# Mutating a minibinder against ribosomal protein uL29c

The target was large ribosomal subunit protein uL29c from Thalassiosirales.

Target sequence: MSSLPEDIQQLMAQLQSIEKELFDLRFKKATRQPFKSHKIKQLRRQVAQIKTRLGAAVKPAPSDAKK

Starting binder sequence: PKSAEEVLRGMSPEQREAFFETLDLFDEYAEYSSPSAAERLIPTYAVEFAERFPDVDADDVANAWLEEFRRRERARARQ

Nothing here was measured experimentally; all structures and binding effects are computational predictions.

## The charged rim near target Glu19 and Lys20

The first mutant combined T22V, E28S, Y32R and T44E. In the starting binder, Thr22 touched target Phe27, Glu28 paired with target Arg26, Tyr32 lay against target Leu15, Gln16 and Glu19, and Thr44 had no steady partner. The mutations improved predicted binding, and this became the parent sequence. Binder Val22 kept the Phe27 contact, while Ser28 let go of the target. Binder Arg32 and Glu44 formed salt bridges with target Glu19 and Lys20, respectively, which probably outweighed the lost contacts.

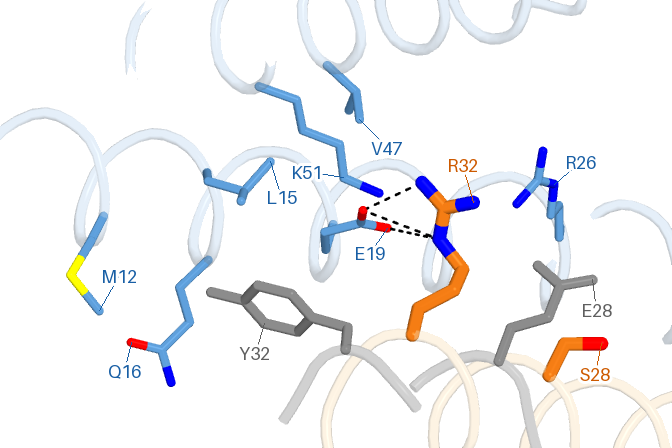
Y32R and E28S near target Gln16, Glu19 and Arg26, with old side chains gray, new ones orange and target residues blue. Here and below, any dashes link polar atoms that lie close in one sampled model; the text counts only contacts that most of the models share.

E21D, R32K, E44F and F49M changed both new salt-bridging residues, along with binder Glu21 on target Ala30 and binder Phe49 on target Phe27 and Thr31. The predicted verdict was an impaired binder. Binder Lys32 still paired with target Glu19, but the bridge to target Lys20 vanished, and Asp21 and Met49 only grazed the target. Lost charge pairing and looser packing may both have contributed.

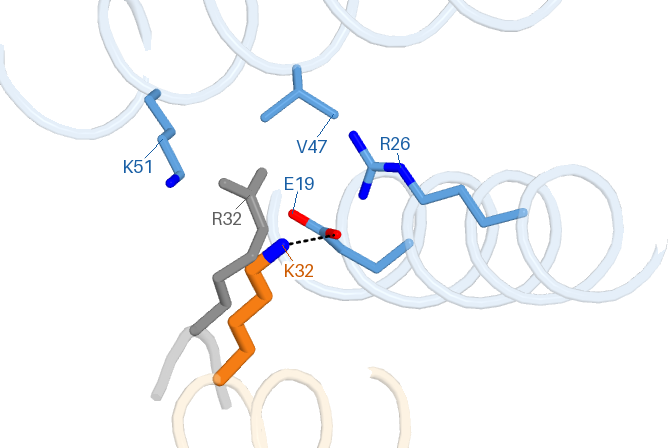
R32K near target Glu19 and Arg26.

## The patch around target Phe23

L25V, L41T and E44P replaced the two binder leucines on target Phe23 and the glutamate paired with target Lys20. The modelled grip loosened sharply, and no reliable bound arrangement emerged. Shorter side chains may have uncovered the target's ring, and proline may have disturbed the binder's third helix.

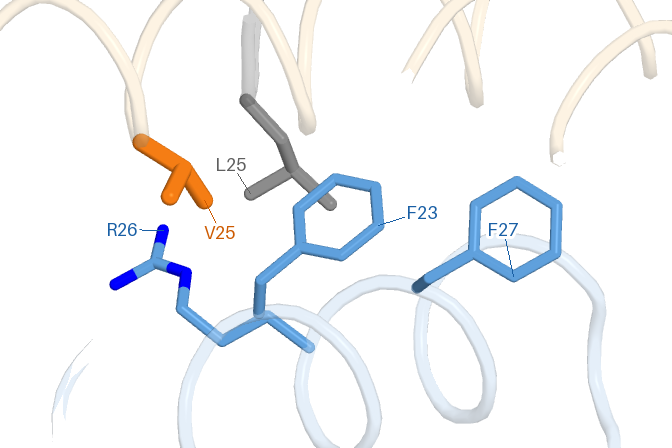
L25V near target Phe23, Arg26 and Phe27.

L25V was next combined with E21R, Y29E and L41Y. Binder Leu25, Tyr29 and Leu41 had all met target Phe23, and Glu21 had touched target Ala30. Computationally, this mutant bound less favorably than the parent sequence. All three Phe23 contacts survived, though binder Phe53 left target Thr31. Binder Arg21 hydrogen-bonded to the backbone of target Lys29 and Ala30 but approached target Arg32, so repulsion may have offset those bonds.

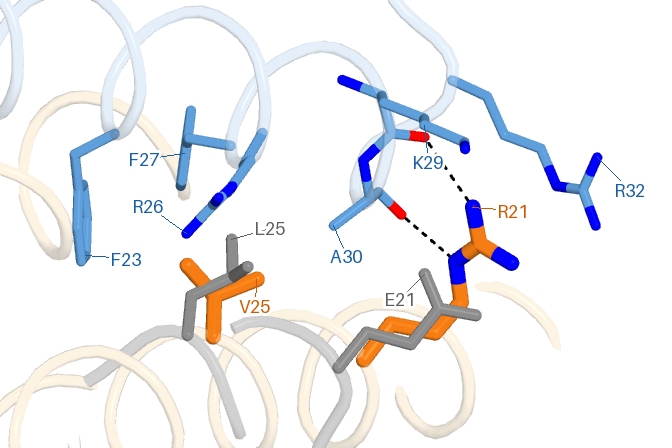
L25V and E21R near target Phe23, Arg26, Ala30 and Arg32.

## The third helix and target Phe27

Y29R, Y45F and F49L altered three binder aromatics: Tyr29 on target Glu19 and Phe23, Tyr45 across target Lys20, Phe23, Asp24 and Phe27, and Phe49 on target Phe27 and Thr31. Predicted recognition was much poorer. Binder Phe45 kept its neighbors, but Arg29 lost target Glu19 and Leu49 lost target Thr31. The binder shifted and shed further contacts with target Ala30 and Thr31, suggesting that the original side chains helped seat it.

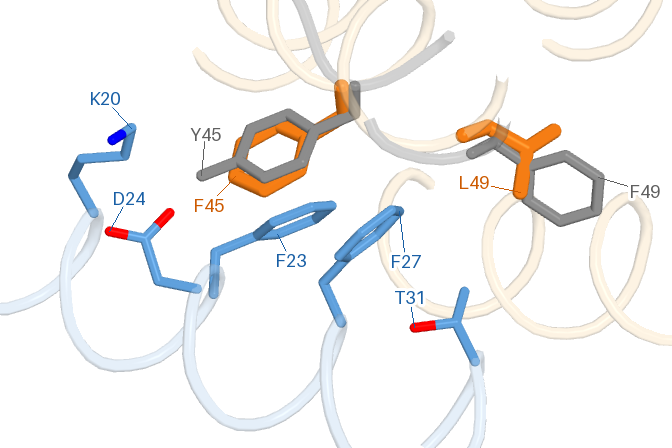
Y45F and F49L near target Phe23, Phe27 and Thr31.

Y45I, E48Q and F49Y revisited two of those rings and changed binder Glu48, which touched target Phe27 close to the like-charged target Asp24. Predicted affinity was about unchanged, and the parent sequence was retained. Binder Ile45 reached only target Phe23 and Phe27, while Gln48 and Tyr49 touched only Phe27. Relief of the repulsion may have balanced the reduced packing.

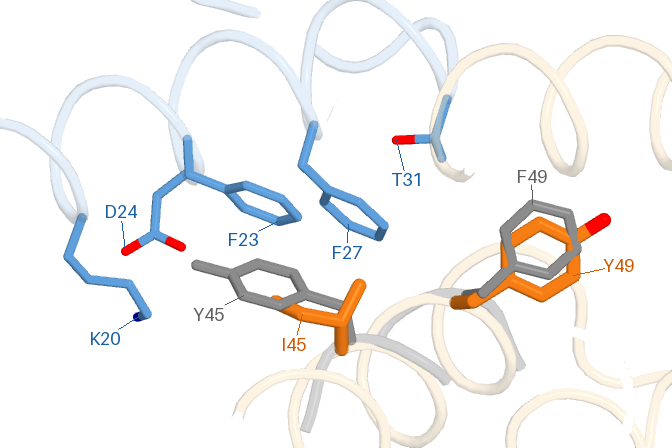
Y45I and F49Y near target Phe23, Asp24 and Phe27.

Y45F and F49L then returned with R52A, which removed a binder arginine that touched target Gln33 and hydrogen-bonded to the backbone of target Thr31. The set weakened predicted binding. Binder Ala52 scarcely reached Thr31, and binder Ala18, Leu49 and Phe53 all lost it. Both mutants with Y45F and F49L had thus loosened around this threonine, plausibly because leucine filled less space than phenylalanine.

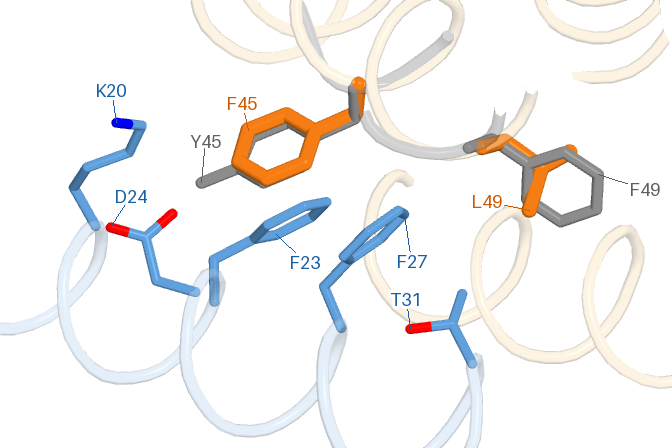
Y45F and F49L beside target Asp24, Phe27 and Thr31.

## The aromatic center and its polar borders

E14D, F26N and L41E changed binder Glu14, which brushed target Arg32, and binder Phe26 and Leu41, which both rested on target Phe23. The prediction was a severely impaired binder with no dependable placement on the target. Polar side chains were probably poor partners for the nonpolar ring.

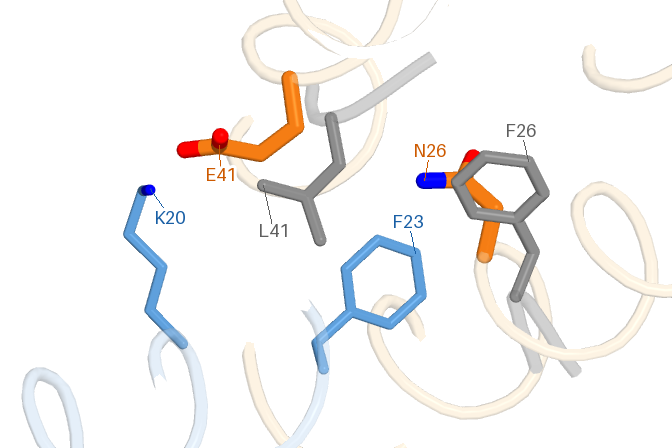
L41E and F26N near target Lys20 and Phe23.

A18G, L25F, E48K and F53L affected binder Ala18 and Phe53 on target Thr31, Leu25 on target Phe23 and Arg26, and Glu48 on target Phe27. The computed grip loosened greatly, leaving the complex too uncertain to assign contacts. Glycine may have destabilized the second helix, or phenylalanine may have crowded position 25.

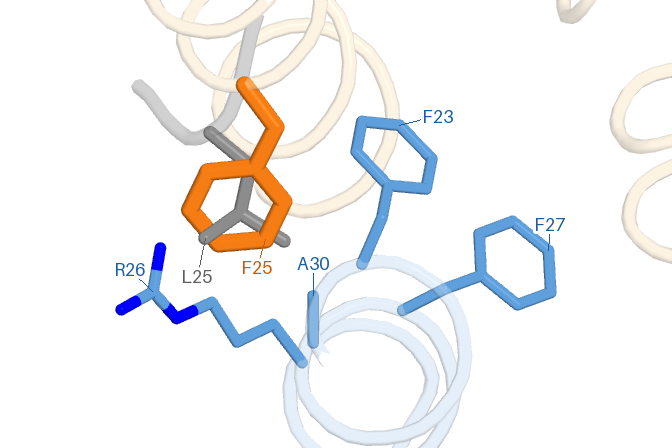
L25F near target Phe23, Arg26 and Phe27.

L25V, Y29K, R32A and F49Y changed two binder contacts with target Phe23, the bridge to target Glu19, and a ring spanning target Phe27 and Thr31. In the calculations, this mutant bound far less favorably than the parent sequence. Neither binder Lys29 nor Ala32 held Glu19, Tyr49 made only glancing contact, and Leu41 left target Lys20. Losses at the rim and center probably added together.

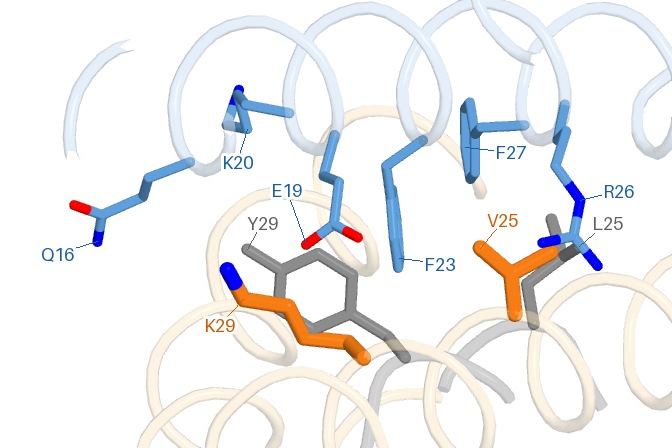
L25V and Y29K near target Glu19, Phe23 and Arg26.

S33Q, E48K and F53W replaced binder Ser33, which had no lasting contact, Glu48 beside target Asp24 and Phe27, and Phe53 on target Thr31. Predicted recognition was better, and this mutant became the parent sequence. Binder Gln33 reached target Gln16 and Glu19, Lys48 formed a salt bridge with target Asp24 while still touching Phe27, and Trp53 stayed on Thr31. Turning repulsion into attraction was a plausible benefit, although E48K was never tested alone and had also appeared in a much poorer combination.

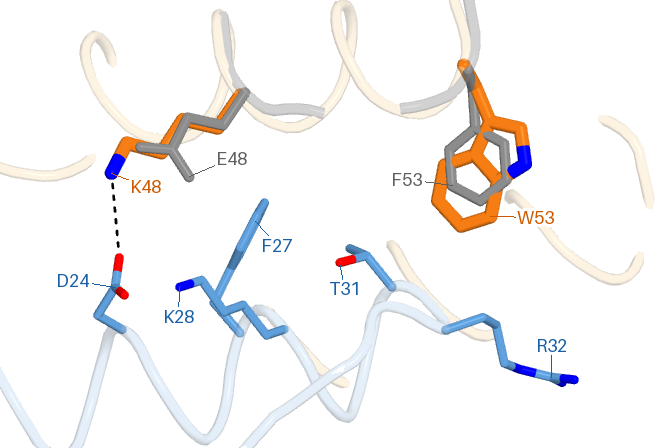
E48K and F53W near target Asp24, Phe27 and Thr31.

E21R, Y45L and K48V changed binder Glu21 on target Ala30 and both binder partners of target Asp24, the now hydrogen-bonded Tyr45 and the salt-bridged Lys48. Relative to the parent sequence, the mutant showed a large loss of predicted affinity. Binder Leu45 and Val48 kept nonpolar contacts but released Asp24, and Arg21 hardly reached target Ala30. The lost polar bonds may have mattered in combination with a positive charge unsuited to position 21.

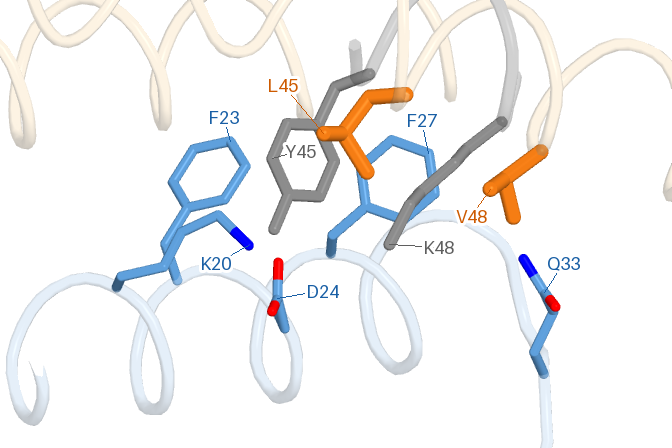
Y45L and K48V near target Phe23, Asp24 and Phe27.

F26L, Y29H and R32Y altered two binder rings on target Phe23 and the arginine paired with target Glu19. Together they weakened predicted binding. Binder Leu26 and His29 still met Phe23, but Tyr32 found no stable partner. A new hydrogen bond from binder Gln33 to target Glu19 apparently did not make up for smaller side chains and the missing salt bridge.

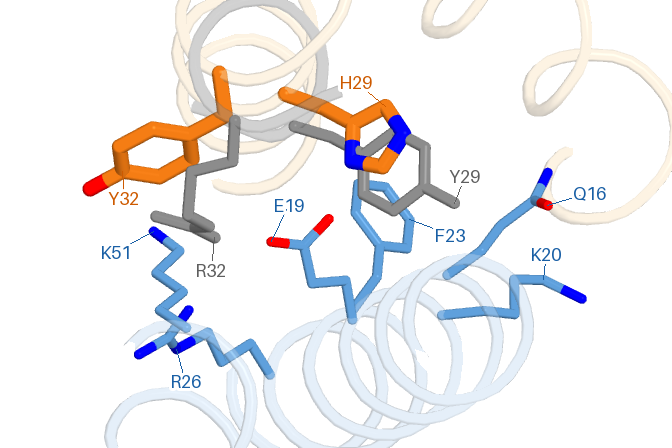
Y29H and R32Y near target Glu19 and Phe23.

E21M, L25W and K48I replaced binder Glu21 on target Ala30, Leu25 on target Phe23 and Arg26, and Lys48 opposite target Asp24. The computed verdict was a greatly impaired binder that could not be placed with confidence. Tryptophan, like phenylalanine earlier, may have been too bulky for position 25.

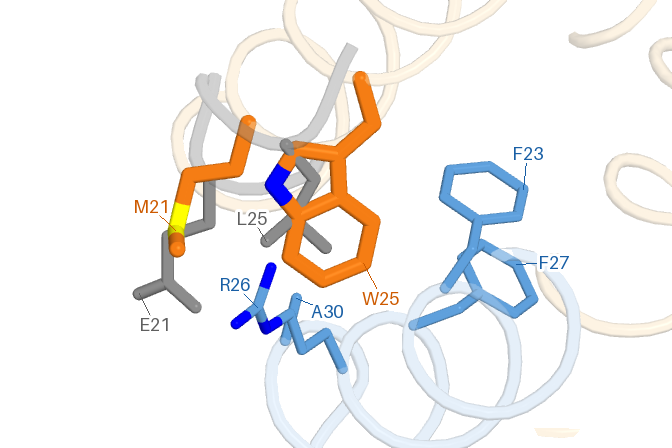
L25W and E21M near target Phe23, Arg26 and Ala30.

## The helical face from target Gln16 to Arg32

E17L, Y45M, K48P and W53Y changed binder Glu17, paired with target Arg32, both partners of target Asp24, and Trp53 on target Thr31. The modelled grip neither tightened nor loosened appreciably, so the parent sequence stayed. Binder Met45 and Pro48 kept contact with target Phe27, and Tyr53 added a hydrogen bond to the backbone of target Thr31. Yet salt bridges to target Lys20, Asp24 and Arg32 were lost. The contacts did not readily explain this tolerance.

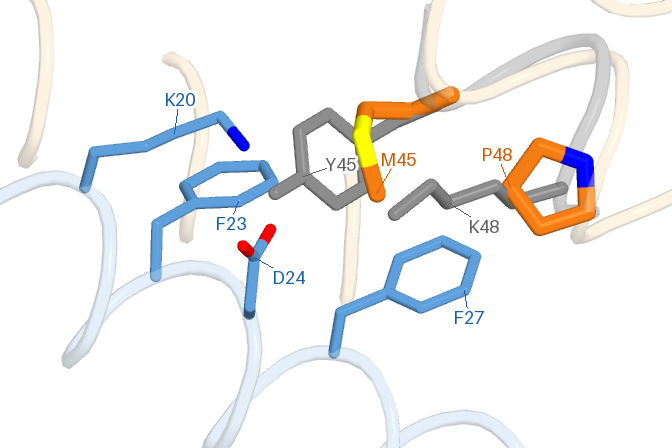
Y45M and K48P near target Lys20, Asp24 and Phe27.

L25R, L41F, E44G and F49Y replaced both binder leucines on target Phe23, the glutamate paired with target Lys20, and the ring on target Phe27 and Thr31. Computationally, binding was far less favorable than for the parent sequence. Binder Arg25 sat against the like-charged target Arg26, Gly44 offered no salt bridge, Tyr49 only skimmed the target, and Tyr29 left target Phe23. Repulsion and disrupted packing were both likely costs.

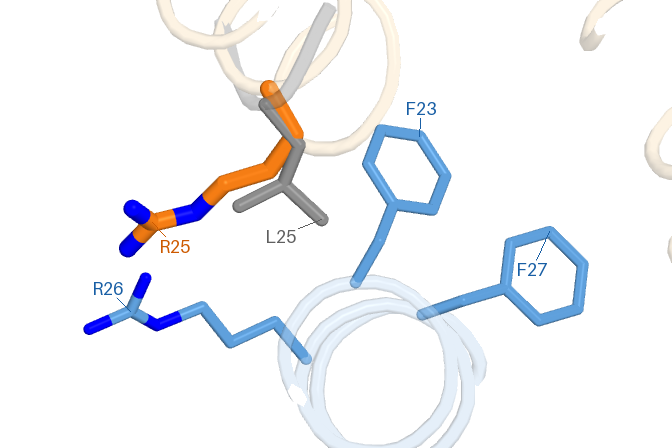
L25R near target Phe23 and Arg26.

A18Y, Y45V and F49W changed binder Ala18 and Phe49, both on target Thr31, and the broadly contacting Tyr45. Recognition was predicted to be poorer. Binder Tyr18 additionally reached target Arg32 and Trp49 kept its partners, but Val45 lost target Lys20 and Asp24, and Glu21 left target Ala30. Added bulk near Thr31 apparently did not compensate for thinner coverage elsewhere.

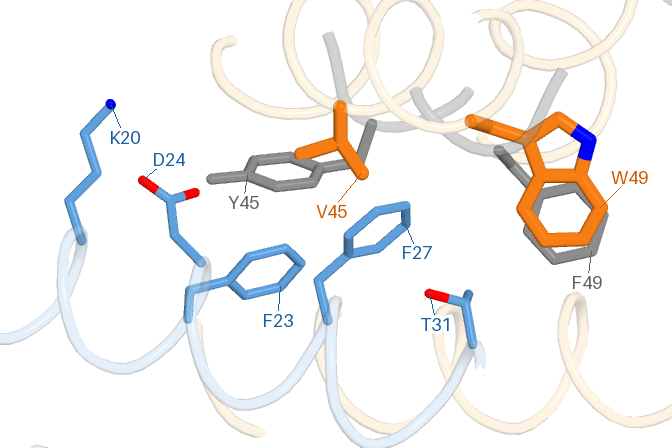
Y45V and F49W near target Asp24, Phe27 and Thr31.

V22T, L41T and F49L altered binder Val22 on target Phe27, Leu41 on target Lys20 and Phe23, and Phe49 on target Phe27 and Thr31. Predicted affinity fell far below that of the parent sequence. Binder Thr22 still touched Phe27, but Thr41 lost steady contact and Leu49 again missed Thr31. Reduced nonpolar packing at several sites was the likely cause.

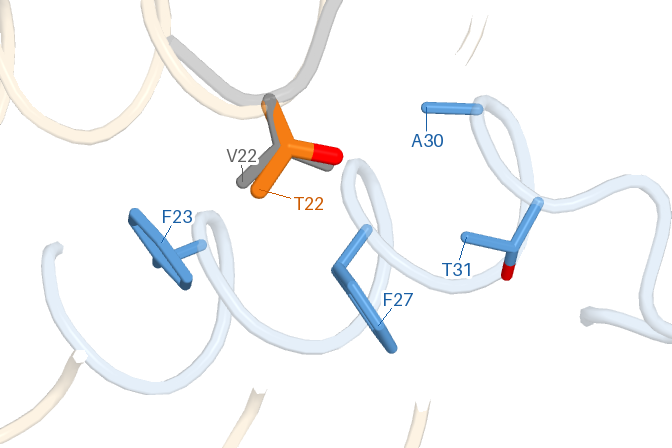
V22T near target Phe23, Phe27 and Thr31.

E14A, L25A, Q33R and R52K replaced binder Glu14, now paired with target Arg32, Leu25 on target Phe23 and Arg26, Gln33 on target Gln16 and Glu19, and Arg52 at target Thr31 and Gln33. These mutations weakened predicted binding. Binder Ala25 kept its partners and Lys52 kept the backbone hydrogen bond, but Ala14 lost contact. Binder Arg33 took over the bridge to target Glu19 from binder Arg32, so the added charge probably gained little.

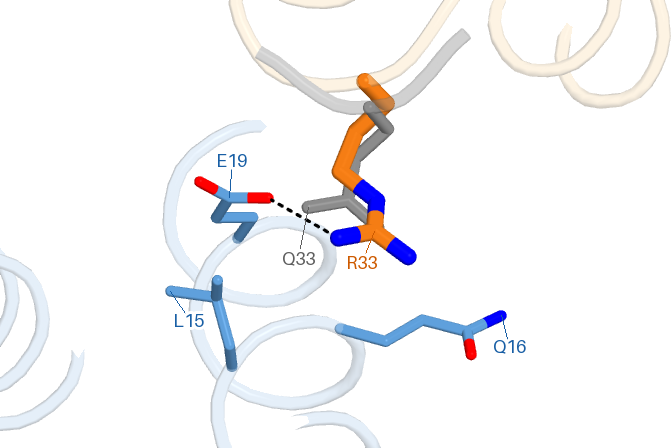
Q33R near target Leu15, Gln16 and Glu19.

## The interface as a whole

The best design carried T22V, E28S, Y32R and T44E together with S33Q, E48K and F53W. It was predicted to bind far better than the starting binder, with a confidently modelled interface.

Final binder sequence: PKSAEEVLRGMSPEQREAFFEVLDLFDSYAERQSPSAAERLIPEYAVKFAERWPDVDADDVANAWLEEFRRRERARARQ

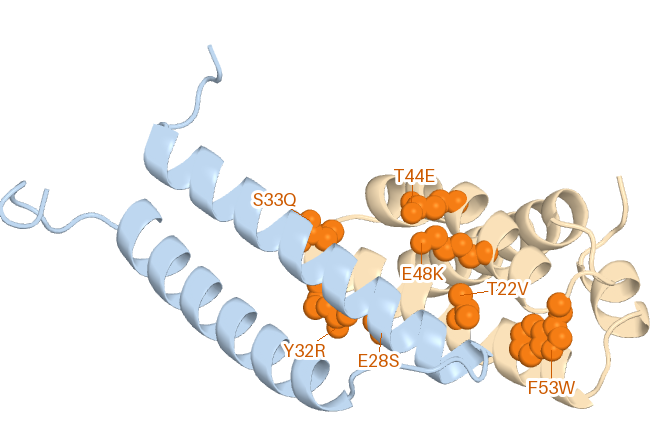
The final complex, with the target pale blue, the binder pale orange and side chains that differ from the start as orange spheres.

The predictions favored a nonpolar center over target Phe23 and Phe27, built from binder Val22, Leu25, Phe26, Tyr29, Leu41, Tyr45 and Phe49. Because mutations always came in groups, individual preferences remained inferences. Every mutant that replaced Leu25, Phe26, Tyr29 or Leu41 fared worse. Position 45 accepted isoleucine or methionine in particular combinations, and position 49 accepted tyrosine once.

Around this center, the predictions favored complementary charges: binder Arg32 for target Glu19, Glu44 for target Lys20, Lys48 for target Asp24, and Glu14 and Glu17 for target Arg32, although not every bridge was indispensable. Binder Gln33 extended the polar edge to target Gln16. At the other end, target Thr31 was held by the binder's small Ala18, hydrogen-bonding Arg52 and an aromatic residue at 53.

The changes to avoid, on this computed evidence, were bulky, shortened or positive side chains at binder position 25, polar ones at 26 or 41, charged ones at 29, arginine at 21 and leucine at 49.